This site on LSm1, a U6 snRNA-associated Sm-like protein from Digenea, posed a mixed chemical problem. Its strands displayed isoleucine and valine among charged side chains, so a binder had to cover greasy surface while accommodating nearby charges and exposed backbone groups.

The target sequence, possibly a single domain, was: MLKRTYPGSASLFQDIGKKMIIYLRDSHIYIGYLRIIDQFGNIVIHQAVERVHVGKKFCDIHRGILIIRGENIILIGEVRSDASVEETLERVSEKEIHELQAQELASRKALARKRAQLFAERGLGIPDLSDLMLDDC

The starting minibinder, 86 residues long, was: SSYEALFIIGGGLFLMIPVDPNVTAEDVRQFRRVIRSYREDLRRARRRARGGSEAALRRVRFYERAVELLEEYLAEMKRRLAAAAQ

Every structure here was modelled and every verdict on binding was a prediction drawn from those models, with nothing measured. At the start, the binder's strand paired with the target's backbone at Arg35 and Ile37, its first helix lay across target Val44, Ile65 and Ile67, and its second helix met target Phe40. Each design was made from the incumbent, the best design up to that point, and compared with it.

Y38V seemed to hurt predicted binding badly. In the binder's first helix, Tyr38 had hydrogen-bonded to target Asp38 and rested against target Ile67. Valine lacks both the hydroxyl and the reach, which probably explained why the model found no reliable placement for this binder.

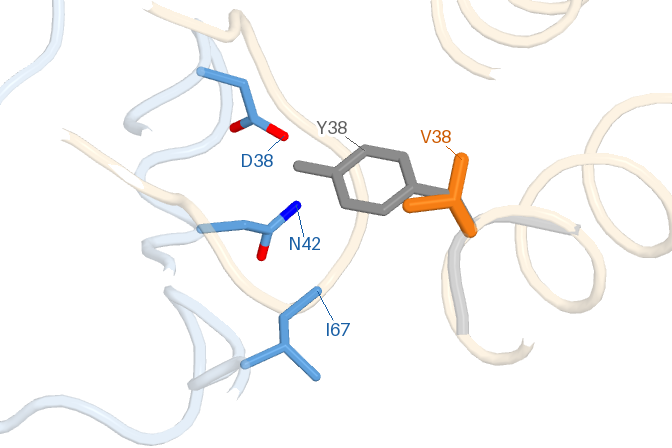
Y38V is laid onto the earlier pose, with the old side chain gray, the new one orange, and target Asp38, Asn42 and Ile67 blue. The close-ups each come from a single predicted structure, whose polar contacts are dashed; the discussion ignores those that don't recur across predictions.

The binder with L57R and Y73I was expected to bind far less avidly than the incumbent. Both positions lay in its second helix, where Leu57 had no lasting contact with the target and Tyr73 only grazed target Arg35 and His46. The variant's docking was uncertain, which such marginal contacts did not explain, and neither mutation could be blamed alone.

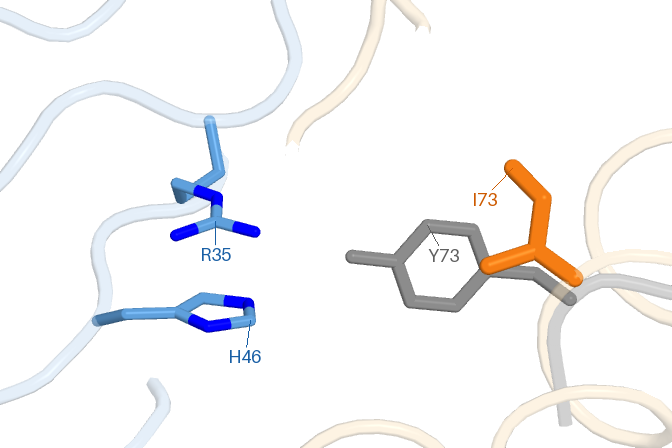
Y73I is overlaid on the earlier pose beside target Arg35 and His46.

Predicted affinity following S37V turned out higher, and this design became the incumbent. Position 37, in the binder's first helix, touched target Ile67 before and after. Replacing a small polar side chain with a branched hydrocarbon presumably gave that isoleucine a better-matched neighbour.

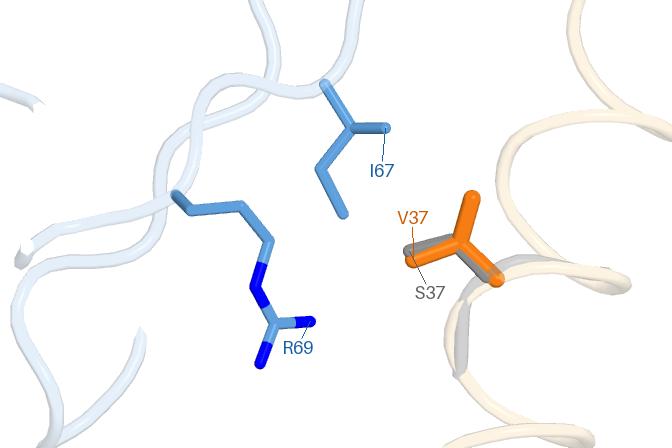
S37V is shown with target Ile67 and Arg69.

I17F was classed as affinity-enhancing in the prediction and was carried forward. Like isoleucine, Phe17 in the binder's strand lay against target Ile16, Gly17 and Arg35 and shared a backbone hydrogen bond with Arg35. The broader ring may have covered this patch more fully, enough to outweigh the loss of a backbone hydrogen bond from binder Pro18 to the same arginine.

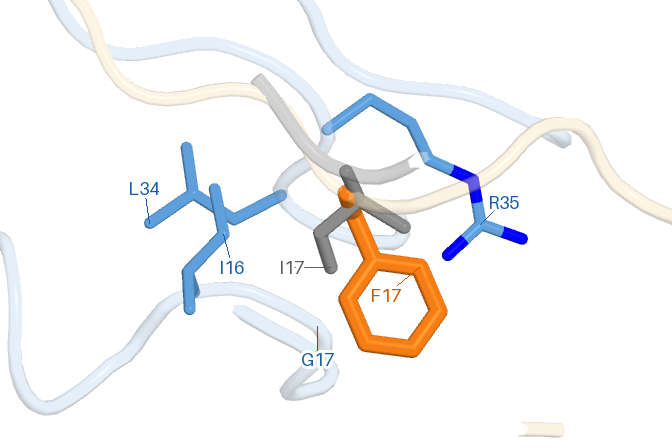
I17F appears among target Ile16, Gly17, Leu34 and Arg35.

Together, V34A and D41A appeared to damage modelled binding severely. In the binder's first helix, Val34 had nestled against target Val44 and Ile67, while Asp41 had formed a salt bridge with target Arg69. The alanines removed hydrophobic bulk and a charge at once, and no dependable pose remained. Their separate costs could not be told apart.

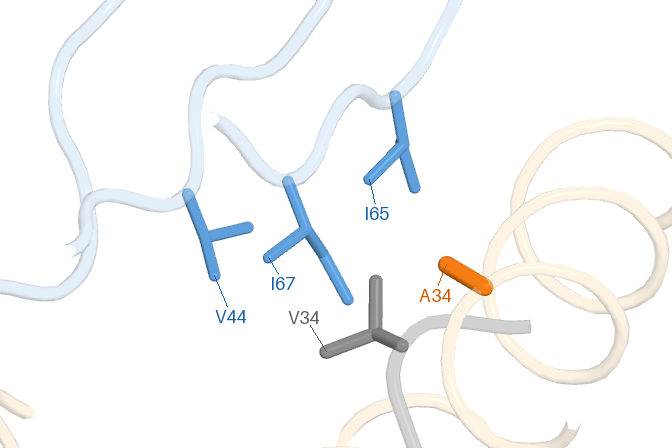
V34A is shown with target Val44, Ile65 and Ile67.

With V34F alone, the binder was predicted to hold the target much less tightly than the incumbent did. The model could not settle on a complex. Valine had fitted against target Val44 and Ile67, and a phenyl ring was probably too large for the space between them and the binder's helix.

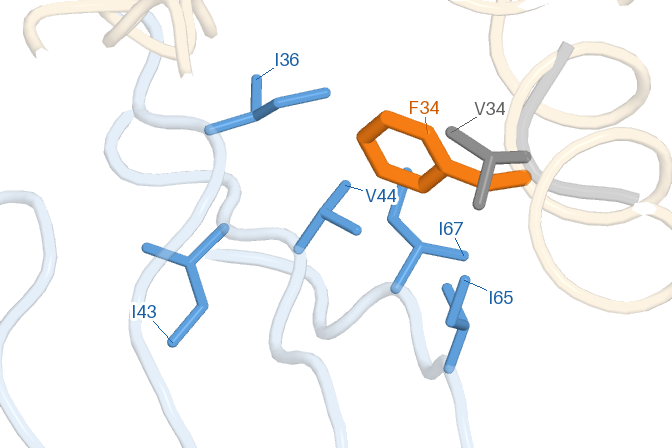
V34F is laid onto the earlier pose among target Ile36, Ile43, Val44, Ile65 and Ile67.

Computed affinity after E26A came out lower. Glu26, in the binder's first helix, had only brushed target His62, and alanine made no persistent contact. Elsewhere, binder Leu13 came away from target Phe13. The faint local contact explained little, so a shift in how the binder sat may have contributed.

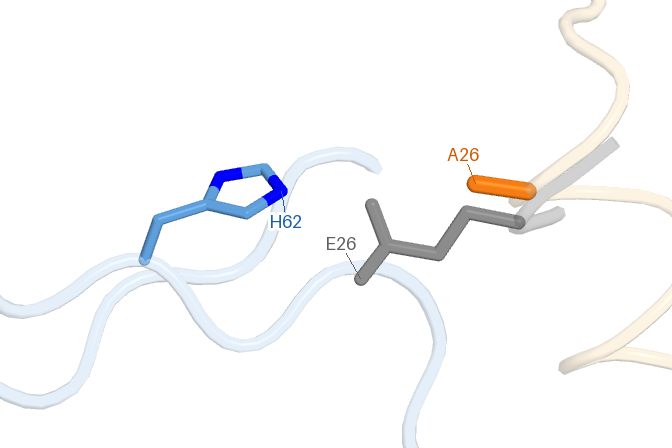
E26A is drawn beside target His62.

The prediction marked D41E as strongly affinity-reducing. Binder Glu41 still formed the salt bridge with target Arg69, so the contacts did not account for the drop. One possibility was that the extra methylene made the same ion pair more strained.

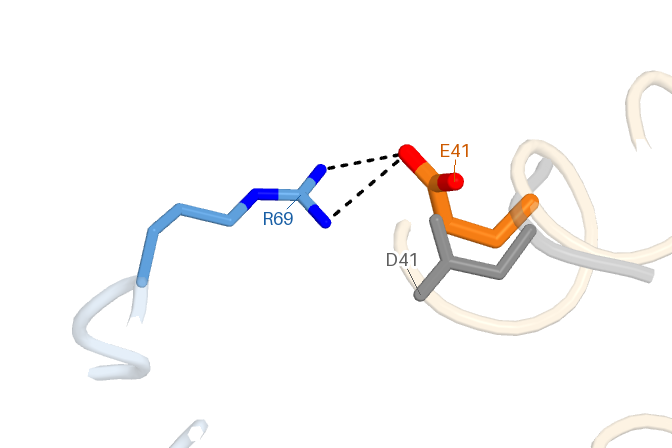
D41E is shown with target Arg69.

Pairing L13T with D41E seemed to hurt predicted binding, though less than D41E alone had. In the loop before the binder's strand, Thr13 kept leucine's contact with target Phe13 and its backbone pairing with target Gln39, and added another hydrogen bond to that glutamine. Binder Leu15 gained contact with target Ile37, and Glu41 still bridged to target Arg69. Threonine may thus have offset part of the glutamate's cost, but neither mutation was kept.

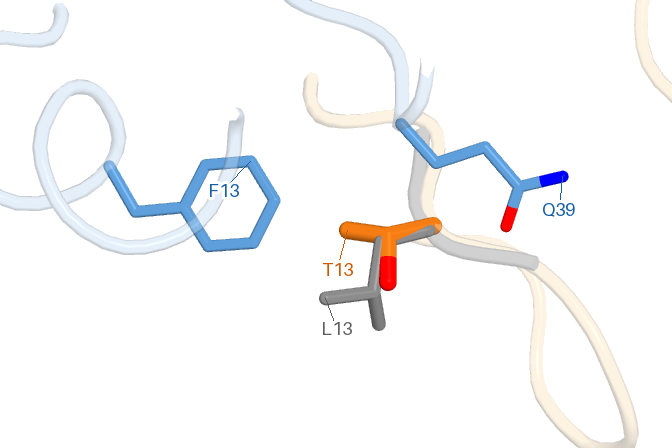
L13T appears with target Phe13 and Gln39.

The binder carrying L70Q was expected to bind far more weakly than the incumbent. Leu70, in its second helix, had scarcely reached target Ile36, and glutamine found no stable partner on the target. Binder Leu13 and Leu15 also lost their respective contacts with target Phe13 and Ile16. These distant losses suggested that Leu70 helped support the binder's own fold, a job poorly suited to a polar amide.

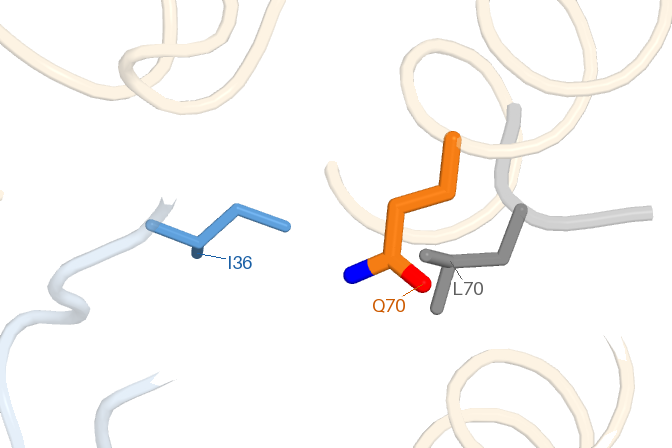
L70Q is drawn near target Ile36.

Modelled affinity following F17Y and F62Y turned out higher, making this design the incumbent. Binder Tyr17 preserved the strand's contacts with target Ile16, Gly17 and Arg35. In the second helix, Tyr62 still lay against target Asp38 and Phe40, but now also touched target Gln39 and hydrogen-bonded to its backbone. Binder Asp27 gained contact with target His46 as well. The new hydrogen bond was a plausible contributor, although neither mutation was tested alone.

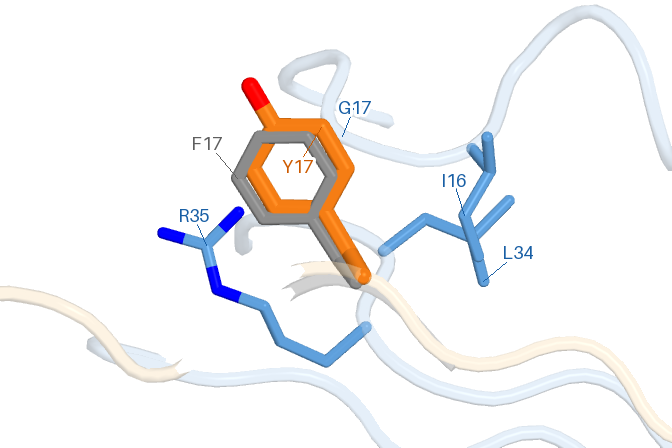
F17Y is shown with target Ile16, Gly17, Leu34 and Arg35.

F14H was labelled sharply affinity-reducing by the model. Phe14, in the binder's loop, had covered target Ile36 and Asp38, whereas histidine held no consistent contact. Binder Asp20 also lost its salt bridge to target Arg35 and its contact with target His46, and binder Asp27 lost a hydrogen bond to that histidine. The more polar ring probably suited this spot poorly and unsettled the wider interface.

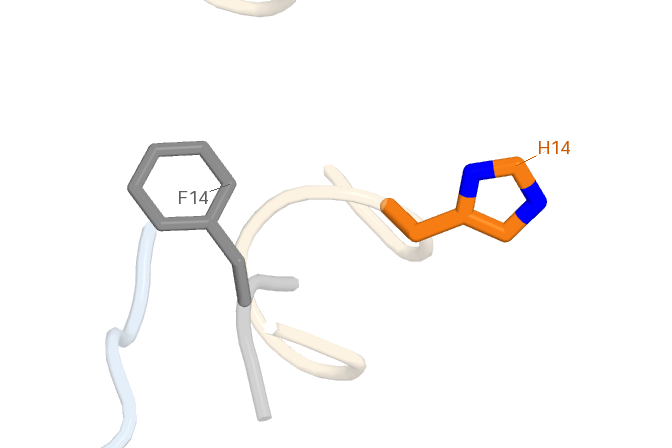
F14H is shown with the old binder laid onto the new pose and no target residue near enough to draw.

F14L seemed not to matter for predicted binding, and the incumbent stayed. Binder Leu14 retained contact with target Asp38 but not Ile36, and binder Tyr62 slipped off target Asp38. Set beside the histidine result, this suggested that position 14 needed hydrophobic character more than an aromatic ring.

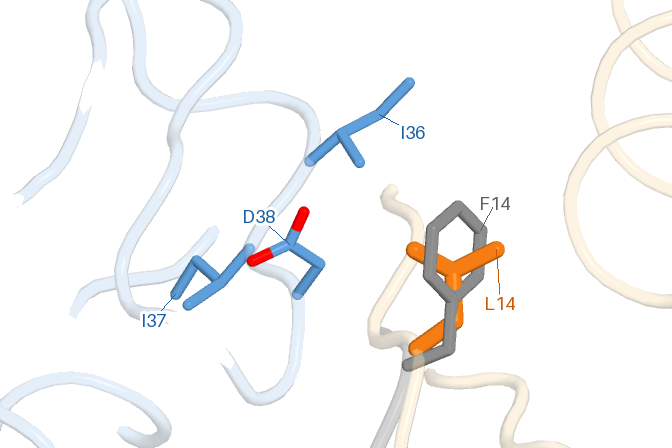
F14L appears beside target Ile36, Ile37 and Asp38.

The binder with E26T was expected to bind about as avidly as the incumbent, and the mutation was not kept. In this background, binder Glu26 had hydrogen-bonded to target His62. Threonine gave up that bond, and binder Asp27 stopped packing against target His46. Neither contact appeared essential, and the contacts left it unclear why threonine was tolerated when alanine, in an earlier background, was not.

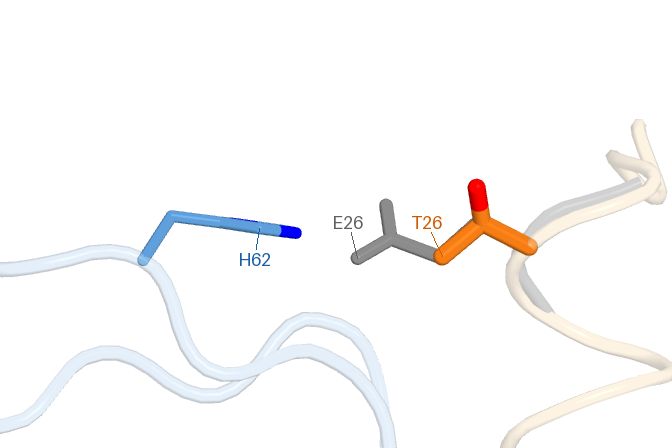
E26T is drawn with target His62.

Predicted affinity after L13D was essentially unchanged, so leucine stayed. Binder Asp13 still touched target Phe13 and paired with the backbone of target Gln39. Binder Glu4 gained contact with target Ile16, while binder Asp20 and Asp27 lost theirs with target His46. Tolerance of so different a side chain implied that position 13 worked largely through its backbone.

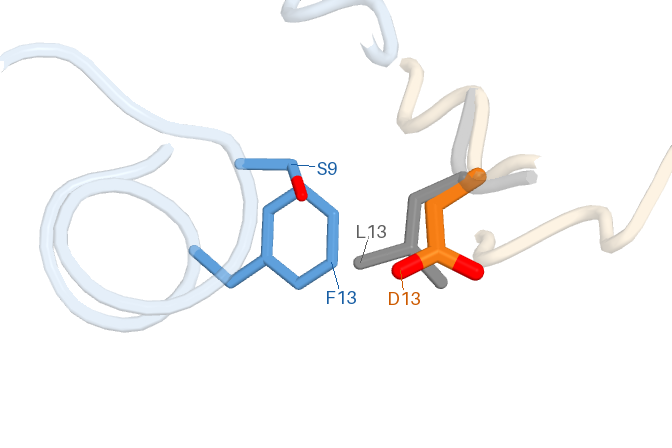
L13D is shown with target Ser9 and Phe13.

The combination of E4D and R59P was predicted to be affinity-neutral and was not carried forward. Glu4, in a binder loop, had only skimmed target Ile16, and Arg59, in the second helix, had leaned on target Phe40. Neither replacement kept a regular contact, and binder Asp27 and Tyr62 lost packing against target His46 and Asp38, respectively. These contacts were apparently dispensable here, although proline is usually a risk in a helix.

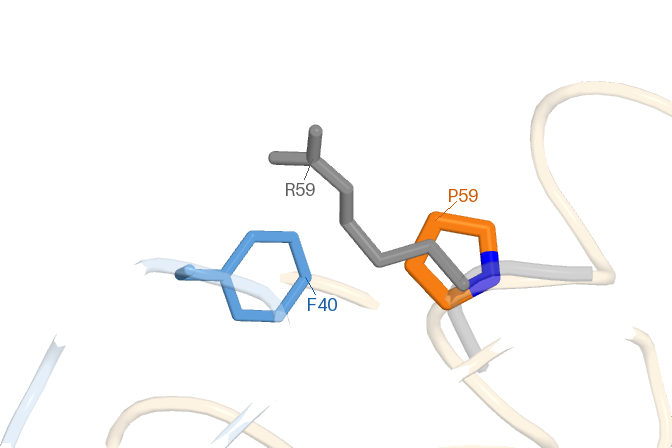
R59P appears near target Phe40.

Y62L seemed to weaken computed binding. Binder Leu62 still reached target Phe40, but lost tyrosine's contacts with target Asp38 and Gln39, including the hydrogen bond. Binder Tyr38 gained packing against target Asp38, while binder Asp20 parted from target His46. Leucine probably could not span this patch, though the result did not separate the value of the ring from that of its hydroxyl.

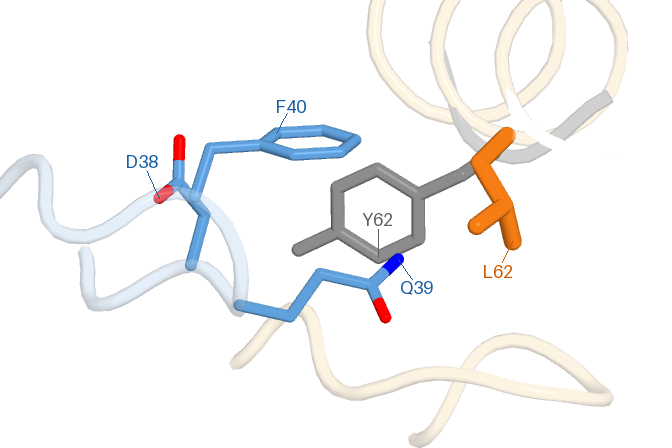
Y62L is shown with target Asp38, Gln39 and Phe40.

The best design overall carried S37V, I17Y (by way of phenylalanine) and F62Y. Its interface was modelled with confidence, and it was predicted to bind far better than the start.

Its sequence was: SSYEALFIIGGGLFLMYPVDPNVTAEDVRQFRRVIRVYREDLRRARRRARGGSEAALRRVRYYERAVELLEEYLAEMKRRLAAAAQ

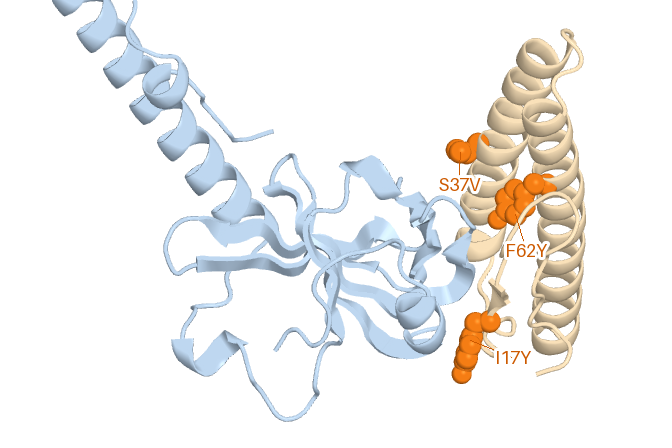
The whole final complex shows the target in pale blue and the binder in pale orange, with the side chains that differ from the start as orange spheres.

The predictions favored a binder that paired its backbone at positions 13, 15 and 17 with target Gln39, Ile37 and Arg35, with an aromatic side chain at 17 and a hydrophobic one at 14. Along the first helix, they favored compact valines at 34 and 37 against target Ile67, tyrosine at 38 to reach target Asp38, and aspartate at 41 opposite target Arg69. In the second helix, they favored tyrosine at 62 across target Asp38, Gln39 and Phe40, and leucine at 70, probably as structural support. The side chains at binder positions 4, 13 and 59 appeared more forgiving. The changes to avoid were a bulky ring at 34, shorter aliphatic residues at 38 or 62, polar replacements at 14 or 70, alanine at 26, and glutamate at 41, even with its salt bridge intact.